# Mutational steps in a nanobody modelled against a DUF3297 family protein

The binder covered a surface of short strands, a helix and adjoining loops on a DUF3297 family protein from an unclassified Aquabacterium. That surface mixed nonpolar side chains with charged and polar groups.

Target sequence: MSEAHQTPALPDRLSIDPNSTHYNAAVFEHDIGIRFNEKERFDVEEYCVSEGWVKVPAGKKVDRKGKPLLLTLKGKVEAFYK

Starting nanobody (VHH) sequence: QVQLVESGGGLVQPGGSLRLSCVASGFTVISYNINWFRQAPGKEREFVAGVAGGDGTTYYADSVKGRFTVSRDDAKNTVYLQMNSLKPEDTGVYYCKRIRISSRESLWGQGTQVTVSS

This is the structural model for those sequences.
Amino acid sequence: MSEAHQTPALPDRLSIDPNSTHYNAAVFEHDIGIRFNEKERFDVEEYCVSEGWVKVPAGKKVDRKGKPLLLTLKGKVEAFYK
Amino acid sequence: QVQLVESGGGLVQPGGSLRLSCVASGFTVISYNINWFRQAPGKEREFVAGVAGGDGTTYYADSVKGRFTVSRDDAKNTVYLQMNSLKPEDTGVYYCKRIRISSRESLWGQGTQVTVSS
Repeated sequence: MSEAHQTPALPDRLSIDPNSTHYNAAVFEHDIGIRFNEKERFDVEEYCVSEGWVKVPAGKKVDRKGKPLLLTLKGKVEAFYK
Repeated sequence: QVQLVESGGGLVQPGGSLRLSCVASGFTVISYNINWFRQAPGKEREFVAGVAGGDGTTYYADSVKGRFTVSRDDAKNTVYLQMNSLKPEDTGVYYCKRIRISSRESLWGQGTQVTVSS
């Protein structure tokens, strides 16, 4: 089933959370960039291109497991390999 | 300055064990996902195992499940990779990396060589 290894296409939706169904370890073998509304951001924890949103930390707020609480920002999303 | 330094590699016989260390500076390991990758000569870098920021959930590539264990020492700002039942196909340079979706800069260390050979 697996083919010769190549850089996978970036998915429409990607989460940094390994417990998410949208986590994909293979893409993190490379560095990823996100442009949101035409400007690069460096704080993205999850994105969806087709739905047009990113999730970013809500300041320094965390849940009881120490993970950042997230805000959803709606806008134009572009994901790319650096 | 953000930095990750891998150590603990070496030459070992099949069936042997090694423990790798990934010492971080410039950031706190408990706040980020830290993944181990490896690269054999002539092959692309591949994911091995990792530990999630916050709760410390660990996750593994199928090829290493049951043989490798990731742990974290928050006081030493260090992530470990315990490798047991090593096979020749585990040979490669091992890297730890702070995982980001939206990274400002690439952060790969120099890695540590693991060689599994009779």

All structures and binding outcomes were computational estimates, and none was measured. Residues were numbered sequentially along each chain, without an antibody numbering scheme. Each step mutated the parent, the best design up to that point.

## 1. Binder positions 55, 57 and 100

With p.Asp55Tyr + p.Thr57Gly + p.Arg100Phe, the complex was predicted to form about as readily as before. In CDR2, Tyr55 traded a salt bridge with target Lys67 for a backbone hydrogen bond to target Lys65, and Gly57 gave up a marginal contact. In CDR3, Phe100 lay against target Asp43, replacing arginine's hydrogen bond to the target Phe42 backbone. Gains and losses may have cancelled, and the parent was retained.

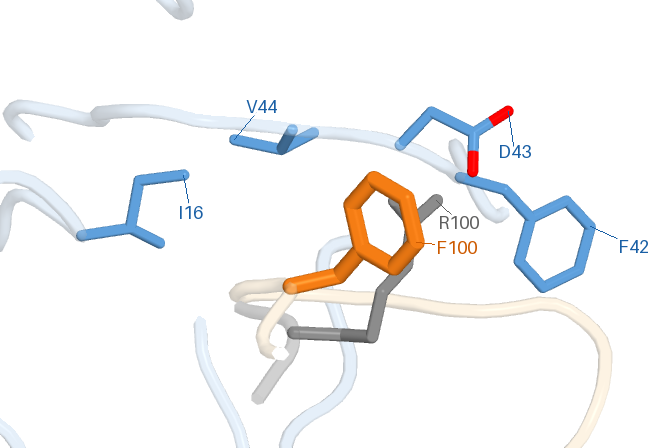
Binder p.Arg100Phe is shown with target Ile16, Phe42, Asp43 and Val44, with the old side chain gray, the new one orange and target residues blue. The close-ups each come from a single predicted structure, whose polar contacts are dashed; the text counts only contacts that most of the models share.

## 2. Binder positions 54 and 101

The p.Gly54Phe + p.Ile101Leu variant was superior to the parent in predicted binding. Gly54 had only grazed the target, whereas Phe54 rested against its Gly66–Lys67–Pro68 loop. Leu101 kept isoleucine's contacts in a largely hydrophobic pocket formed by target Leu14, Ser15, Ile16, Phe28, Ile34, Val44, Glu45 and Tyr47. The added aromatic surface was a plausible source of the gain, although neither mutation was tested alone. Both were carried forward.

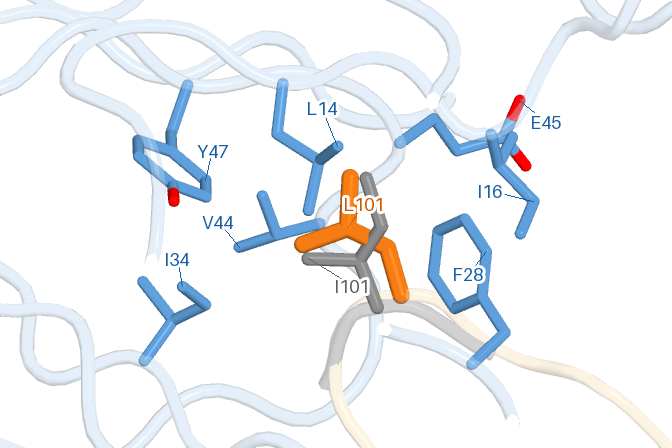
Binder p.Ile101Leu is shown with target Leu14, Ile16, Phe28, Ile34, Val44 and Tyr47.

## 3. Binder positions 101 and 104

Introducing p.Leu101Glu + p.Arg104Ile made the binder a far looser predicted partner, with no reliable bound arrangement. In the parent, Leu101 occupied the pocket, while Arg104 lay against target Phe42 and bonded through its backbone to target Lys82. Burying a carboxylate among nonpolar groups was probably costly, though losing the arginine may also have mattered. The parent was kept.

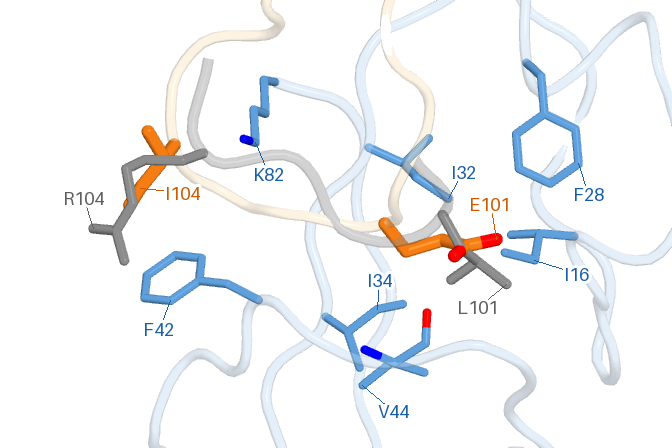
Binder p.Leu101Glu + p.Arg104Ile is shown with target Ile16, Phe28, Ile34, Phe42 and Lys82.

## 4. Binder positions 33 and 99

Relative to the parent, p.Asn33Tyr + p.Ile99Met produced much looser modelled binding. Tyr33 in CDR1 spread across target Ile16, Asp17 and Pro18 but lost asparagine's hydrogen bond to the Ile16 backbone. Met99 kept the contact with target Phe28 and added Ile16. Binder Leu101 meanwhile lost target Ser15 and Ile16, suggesting that the new side chains crowded the pocket rim. Neither was retained.

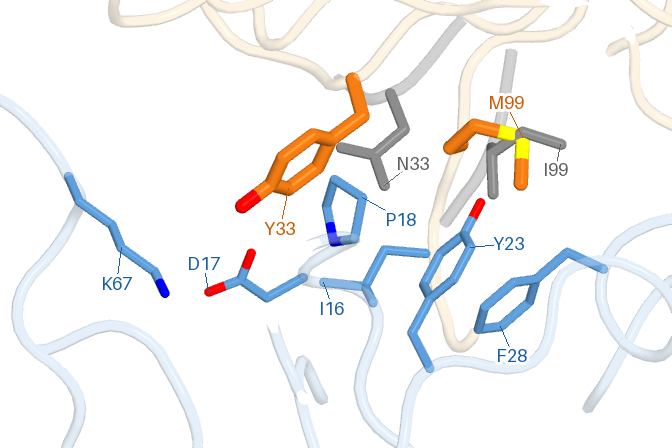
Binder p.Asn33Tyr + p.Ile99Met is shown with target Ile16, Asp17, Pro18 and Phe28.

## 5. Binder positions 55, 97 and 101

After p.Asp55Glu + p.Lys97Ile + p.Leu101Ile, the complex was expected to form far less readily. Lys97 in CDR3 had formed a salt bridge with target Asp31 and hydrogen bonds to the backbone of target Phe28, Glu29 and His30. Ile97 made no lasting contact, and Glu55 lost the salt bridge to target Lys67. Ile101 still filled the pocket, so the lost polar interactions were the likelier cause. The parent stood.

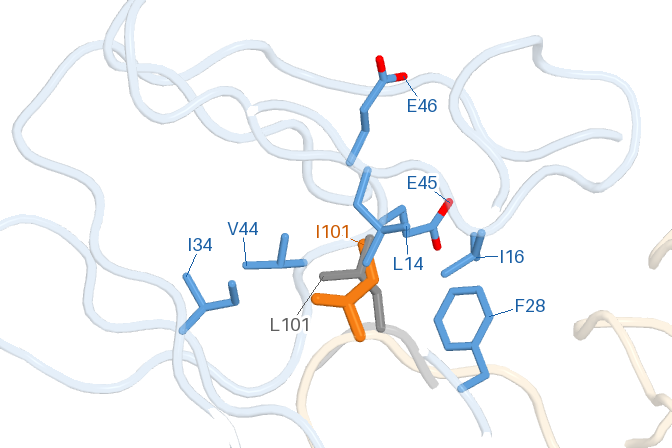
Binder p.Leu101Ile is shown with target Leu14, Ile16, Phe28, Ile34 and Val44.

## 6. Binder positions 97 and 99

Set against the parent, p.Lys97Arg + p.Ile99Gly was far inferior in computed binding and could not be placed dependably on the target. Arginine preserved the charge, but its broad guanidinium group may have suited the site beside target Asp31 less well than lysine's compact amine. Glycine also removed the side chain that had met target Phe28. These effects could not be separated, and both mutations were dropped.

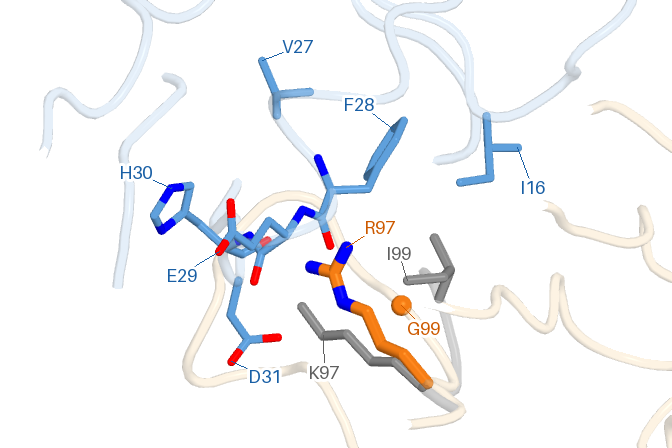
Binder p.Lys97Arg + p.Ile99Gly, laid onto the parent's pose, is shown with target Ile16, Phe28, Glu29, His30 and Asp31.

## 7. Binder positions 33 and 103

With p.Asn33Asp + p.Ser103Pro, the binder became a much looser predicted partner, and its position on the target was uncertain. Aspartate lacked the side-chain amide with which Asn33 could donate a hydrogen bond to the target Ile16 backbone. Proline lacked the backbone NH that Ser103 could offer target Ile32. This step alone could not distinguish the two losses, and the parent was unchanged.

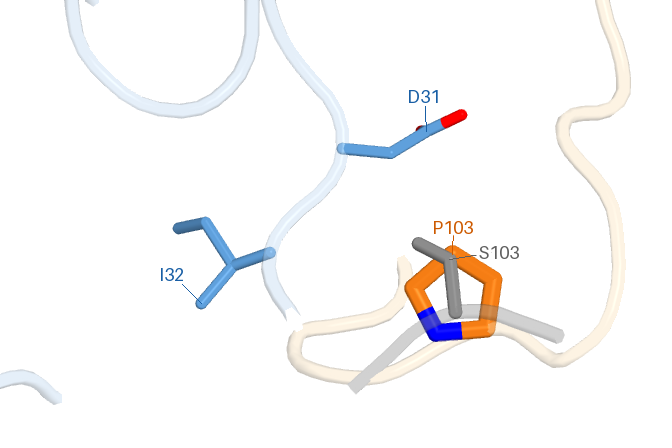
Binder p.Ser103Pro is shown with target Asp31 and Ile32.

## 8. Binder positions 57, 59 and 102

The combination p.Thr57Ile + p.Tyr59His + p.Ser102Leu gave far looser predicted binding. Ile57 touched target Asn19 without threonine's hydrogen bond, while His59 kept target Pro18 and gained a bond to target Tyr23. Ser102 had hydrogen-bonded to the backbone of target Asp43 and Val44. Leu102 instead paired through its backbone with target Ile32 and Gly33, suggesting that bulk without a hydroxyl shifted CDR3. The variant was discarded.

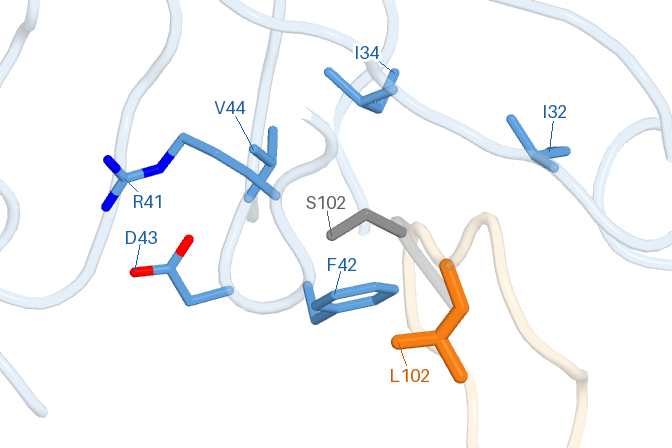
Binder p.Ser102Leu is shown with target Ile32, Ile34, Phe42, Asp43 and Val44.

## 9. Binder positions 102, 103 and 104

Carrying p.Ser102Arg + p.Ser103Leu + p.Arg104Gly, the binder was predicted to form the complex far less readily, and no convincing bound model emerged. This CDR3 segment had contacted target Asp31, Ile32, Ile34, Phe42 through Val44, and Lys82. Enlarging both serines while removing the arginine side chain probably spoiled that close fit. The parent remained in place.

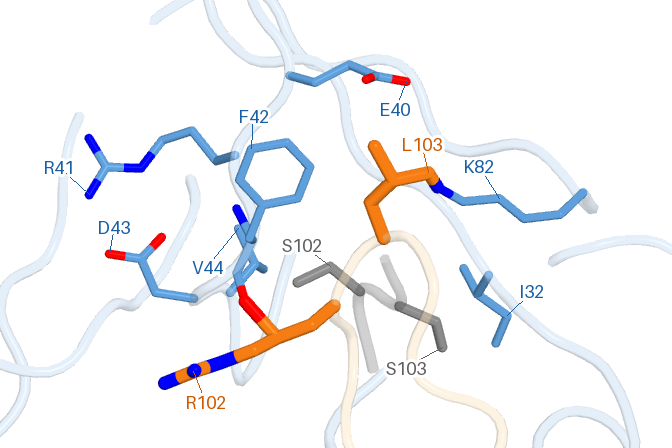
Binder p.Ser102Arg + p.Ser103Leu is shown with target Ile32, Phe42, Asp43, Val44 and Lys82.

## 10. Binder positions 57 and 103

The p.Thr57Tyr + p.Ser103Pro variant proved superior in modelled binding. Tyr57 preserved threonine's hydrogen bond to target Asn19 and added packing against target Pro18 and Asn19. Pro103 lost the backbone bond to target Ile32 but kept target Asp31 and Lys82, and may have stiffened the loop. Its acceptance here pointed to Asp33 as the likelier problem in step 7. This variant became the parent.

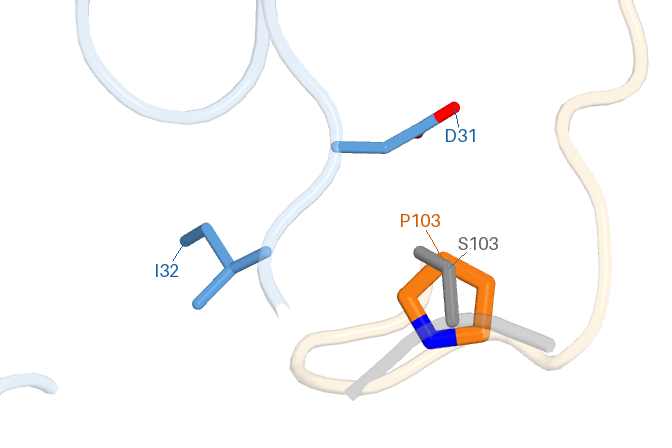
Binder p.Ser103Pro is shown with target Asp31 and Ile32.

## 11. Binder positions 30, 59 and 100

Engineering p.Ile30Tyr + p.Tyr59Leu + p.Arg100Glu into the binder made it a tighter predicted partner. Ile30 in CDR1 had made no stable contact, whereas Tyr30 hydrogen-bonded to the target Lys65 backbone. Leu59 met target Tyr23 instead of Pro18. Glu100 lost the bond to the target Phe42 backbone and only brushed the target, so its contacts did not explain the gain. The added reach of Tyr30 may have helped. All three were carried forward.

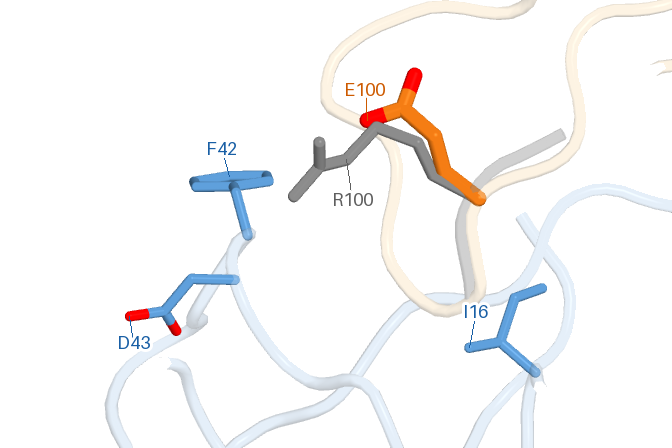
Binder p.Arg100Glu is shown with target Ile16, Phe42 and Asp43.

## 12. Binder positions 59, 101 and 102

Compared with the parent, p.Leu59Tyr + p.Leu101Ile + p.Ser102Gly produced looser computed binding. Tyr59 returned to target Pro18, and Ile101 stayed in the pocket. Gly102 made backbone bonds to target Ile32 and Asp43 but lost serine's packing on Ile34 and Phe42 and its bond to Val44. Binder Lys97 also lost its bonds to the target backbone. Removing the serine side chain may have loosened CDR3, and the parent was kept.

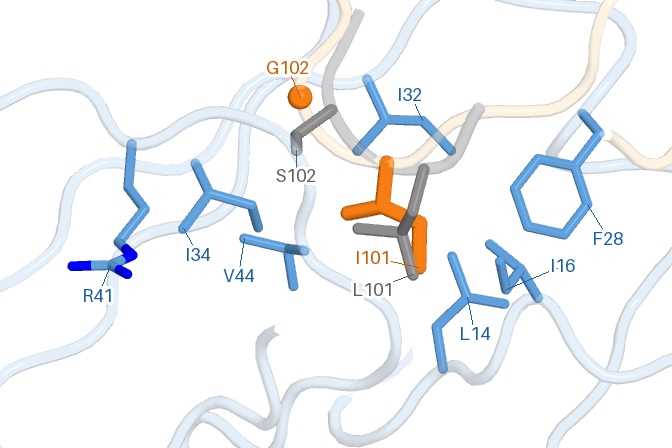
Binder p.Leu101Ile + p.Ser102Gly is shown with target Ile16, Phe28, Ile32, Ile34 and Val44.

## 13. Binder positions 59 and 101

With p.Leu59Val + p.Leu101Met, the complex was expected to form about as readily as the parent's. The shorter Val59 scarcely reached target Tyr23, and Met101 retained the pocket contacts except target Ile34. The pocket apparently accommodated a flexible nonpolar chain, but neither mutation was adopted.

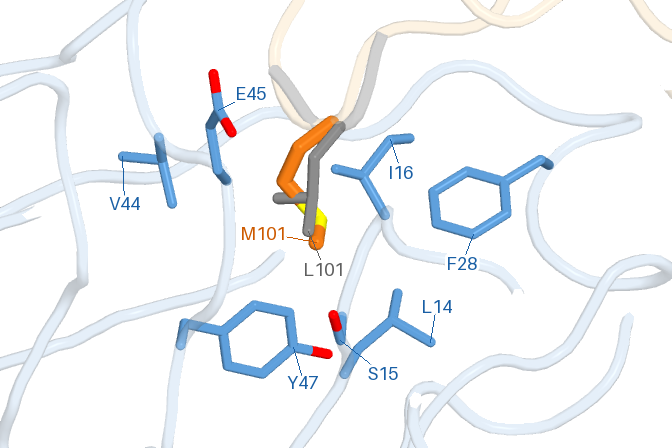
Binder p.Leu101Met is shown with target Leu14, Ile16, Phe28, Val44 and Tyr47.

## 14. Binder positions 97 and 100

The p.Lys97His + p.Glu100Leu variant was far inferior in predicted binding. His97 kept a bond to the target Phe28 backbone but lost the bond to Glu29 and the salt bridge to Asp31. Leu100 gained packing on target Ile16, while binder Leu101 lost target Ser15 and Ile34. Histidine, shorter and mostly neutral, probably could not replace lysine. The parent was retained.

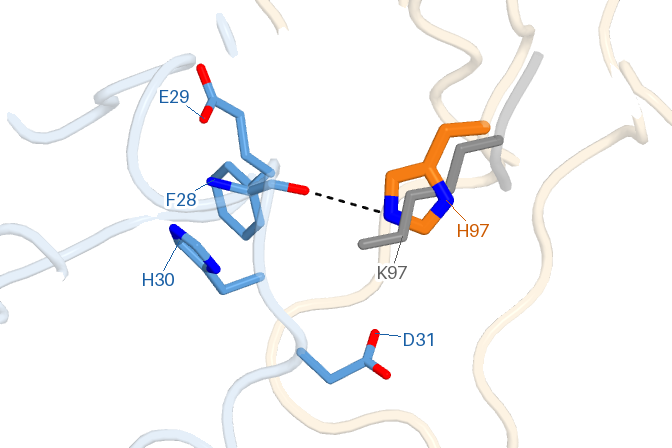
Binder p.Lys97His is shown with target Phe28, Glu29, His30 and Asp31.

## 15. Binder positions 30, 97 and 104

Introducing p.Tyr30Glu + p.Lys97His + p.Arg104Met yielded a much looser modelled partner. Glu30 lost the bond to target Lys65, and His97 merely grazed target Phe28, without the Asp31 salt bridge. Met104 preserved the contact with target Phe42, but binder Leu101 again lost part of its pocket. The shared histidine suggested a common cause with step 14, and the variant was set aside.

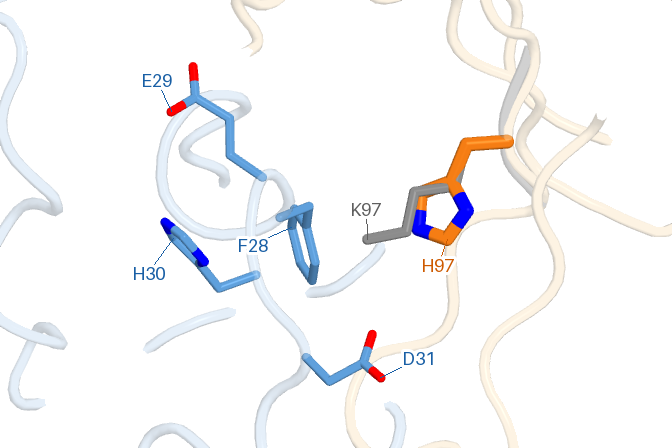
Binder p.Lys97His is shown with target Phe28, Glu29, His30 and Asp31.

## 16. Binder positions 55 and 101

Against the parent, p.Asp55Thr + p.Leu101Val produced roughly equivalent predicted binding. Thr55 lost the hydrogen bond that aspartate made to target Asn19 in this parent. Val101 no longer reached target Leu14, Ser15 or Ile34 but held Ile16, Phe28, Val44, Glu45 and Tyr47. Those remaining contacts apparently sufficed, and the parent was unchanged.

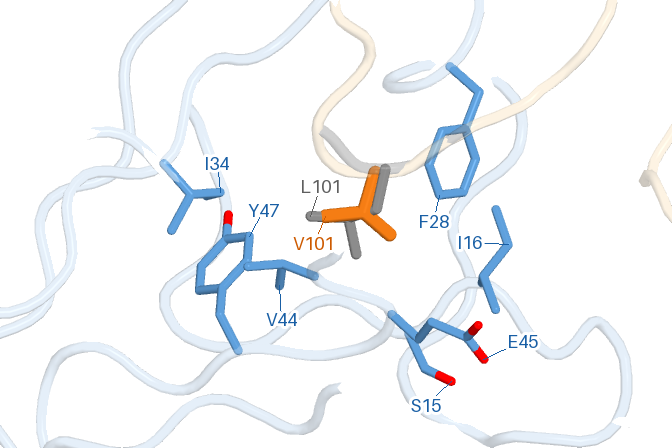
Binder p.Leu101Val is shown with target Ile16, Phe28, Ile34, Val44 and Tyr47.

## Overall design and target preferences

The best design came from step 11 and carried p.Ile30Tyr + p.Gly54Phe + p.Thr57Tyr + p.Tyr59Leu + p.Arg100Glu + p.Ile101Leu + p.Ser103Pro. Its interface was modelled with confidence, and its predicted binding was far better than that of the starting nanobody.

Final sequence: QVQLVESGGGLVQPGGSLRLSCVASGFTVYSYNINWFRQAPGKEREFVAGVAGFDGYTLYADSVKGRFTVSRDDAKNTVYLQMNSLKPEDTGVYYCKRIELSPRESLWGQGTQVTVSS

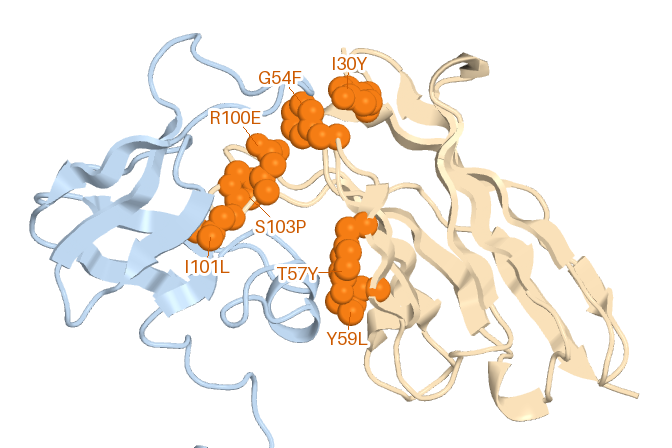
The whole final complex is shown with the target pale blue, the binder pale orange and side chains differing from the start as orange spheres.

The predictions favored a nonpolar side chain at binder position 101, in the pocket around target Ile16, Phe28 and Val44. Leucine, isoleucine, methionine and valine all fitted. Around it, they favored Lys97 for target Asp31 and the nearby backbone, Asn33 for the target Ile16 backbone, and a small hydroxyl-bearing Ser102 beside target Asp43 and Val44. Every variant replacing one of these three fared worse, as did those replacing Ile99 or Arg104, though always alongside other mutations.

Predicted gains accompanied aromatic residues at binder positions 30, 54 and 57, facing the target's Lys65–Pro68 and Pro18–Asn19 loops. Positions 55, 59 and 100 appeared more permissive, and 103 accepted proline. The predictions argued against placing charge in the pocket, enlarging position 102, or trading the polar anchors at 33 and 97 for extra packing.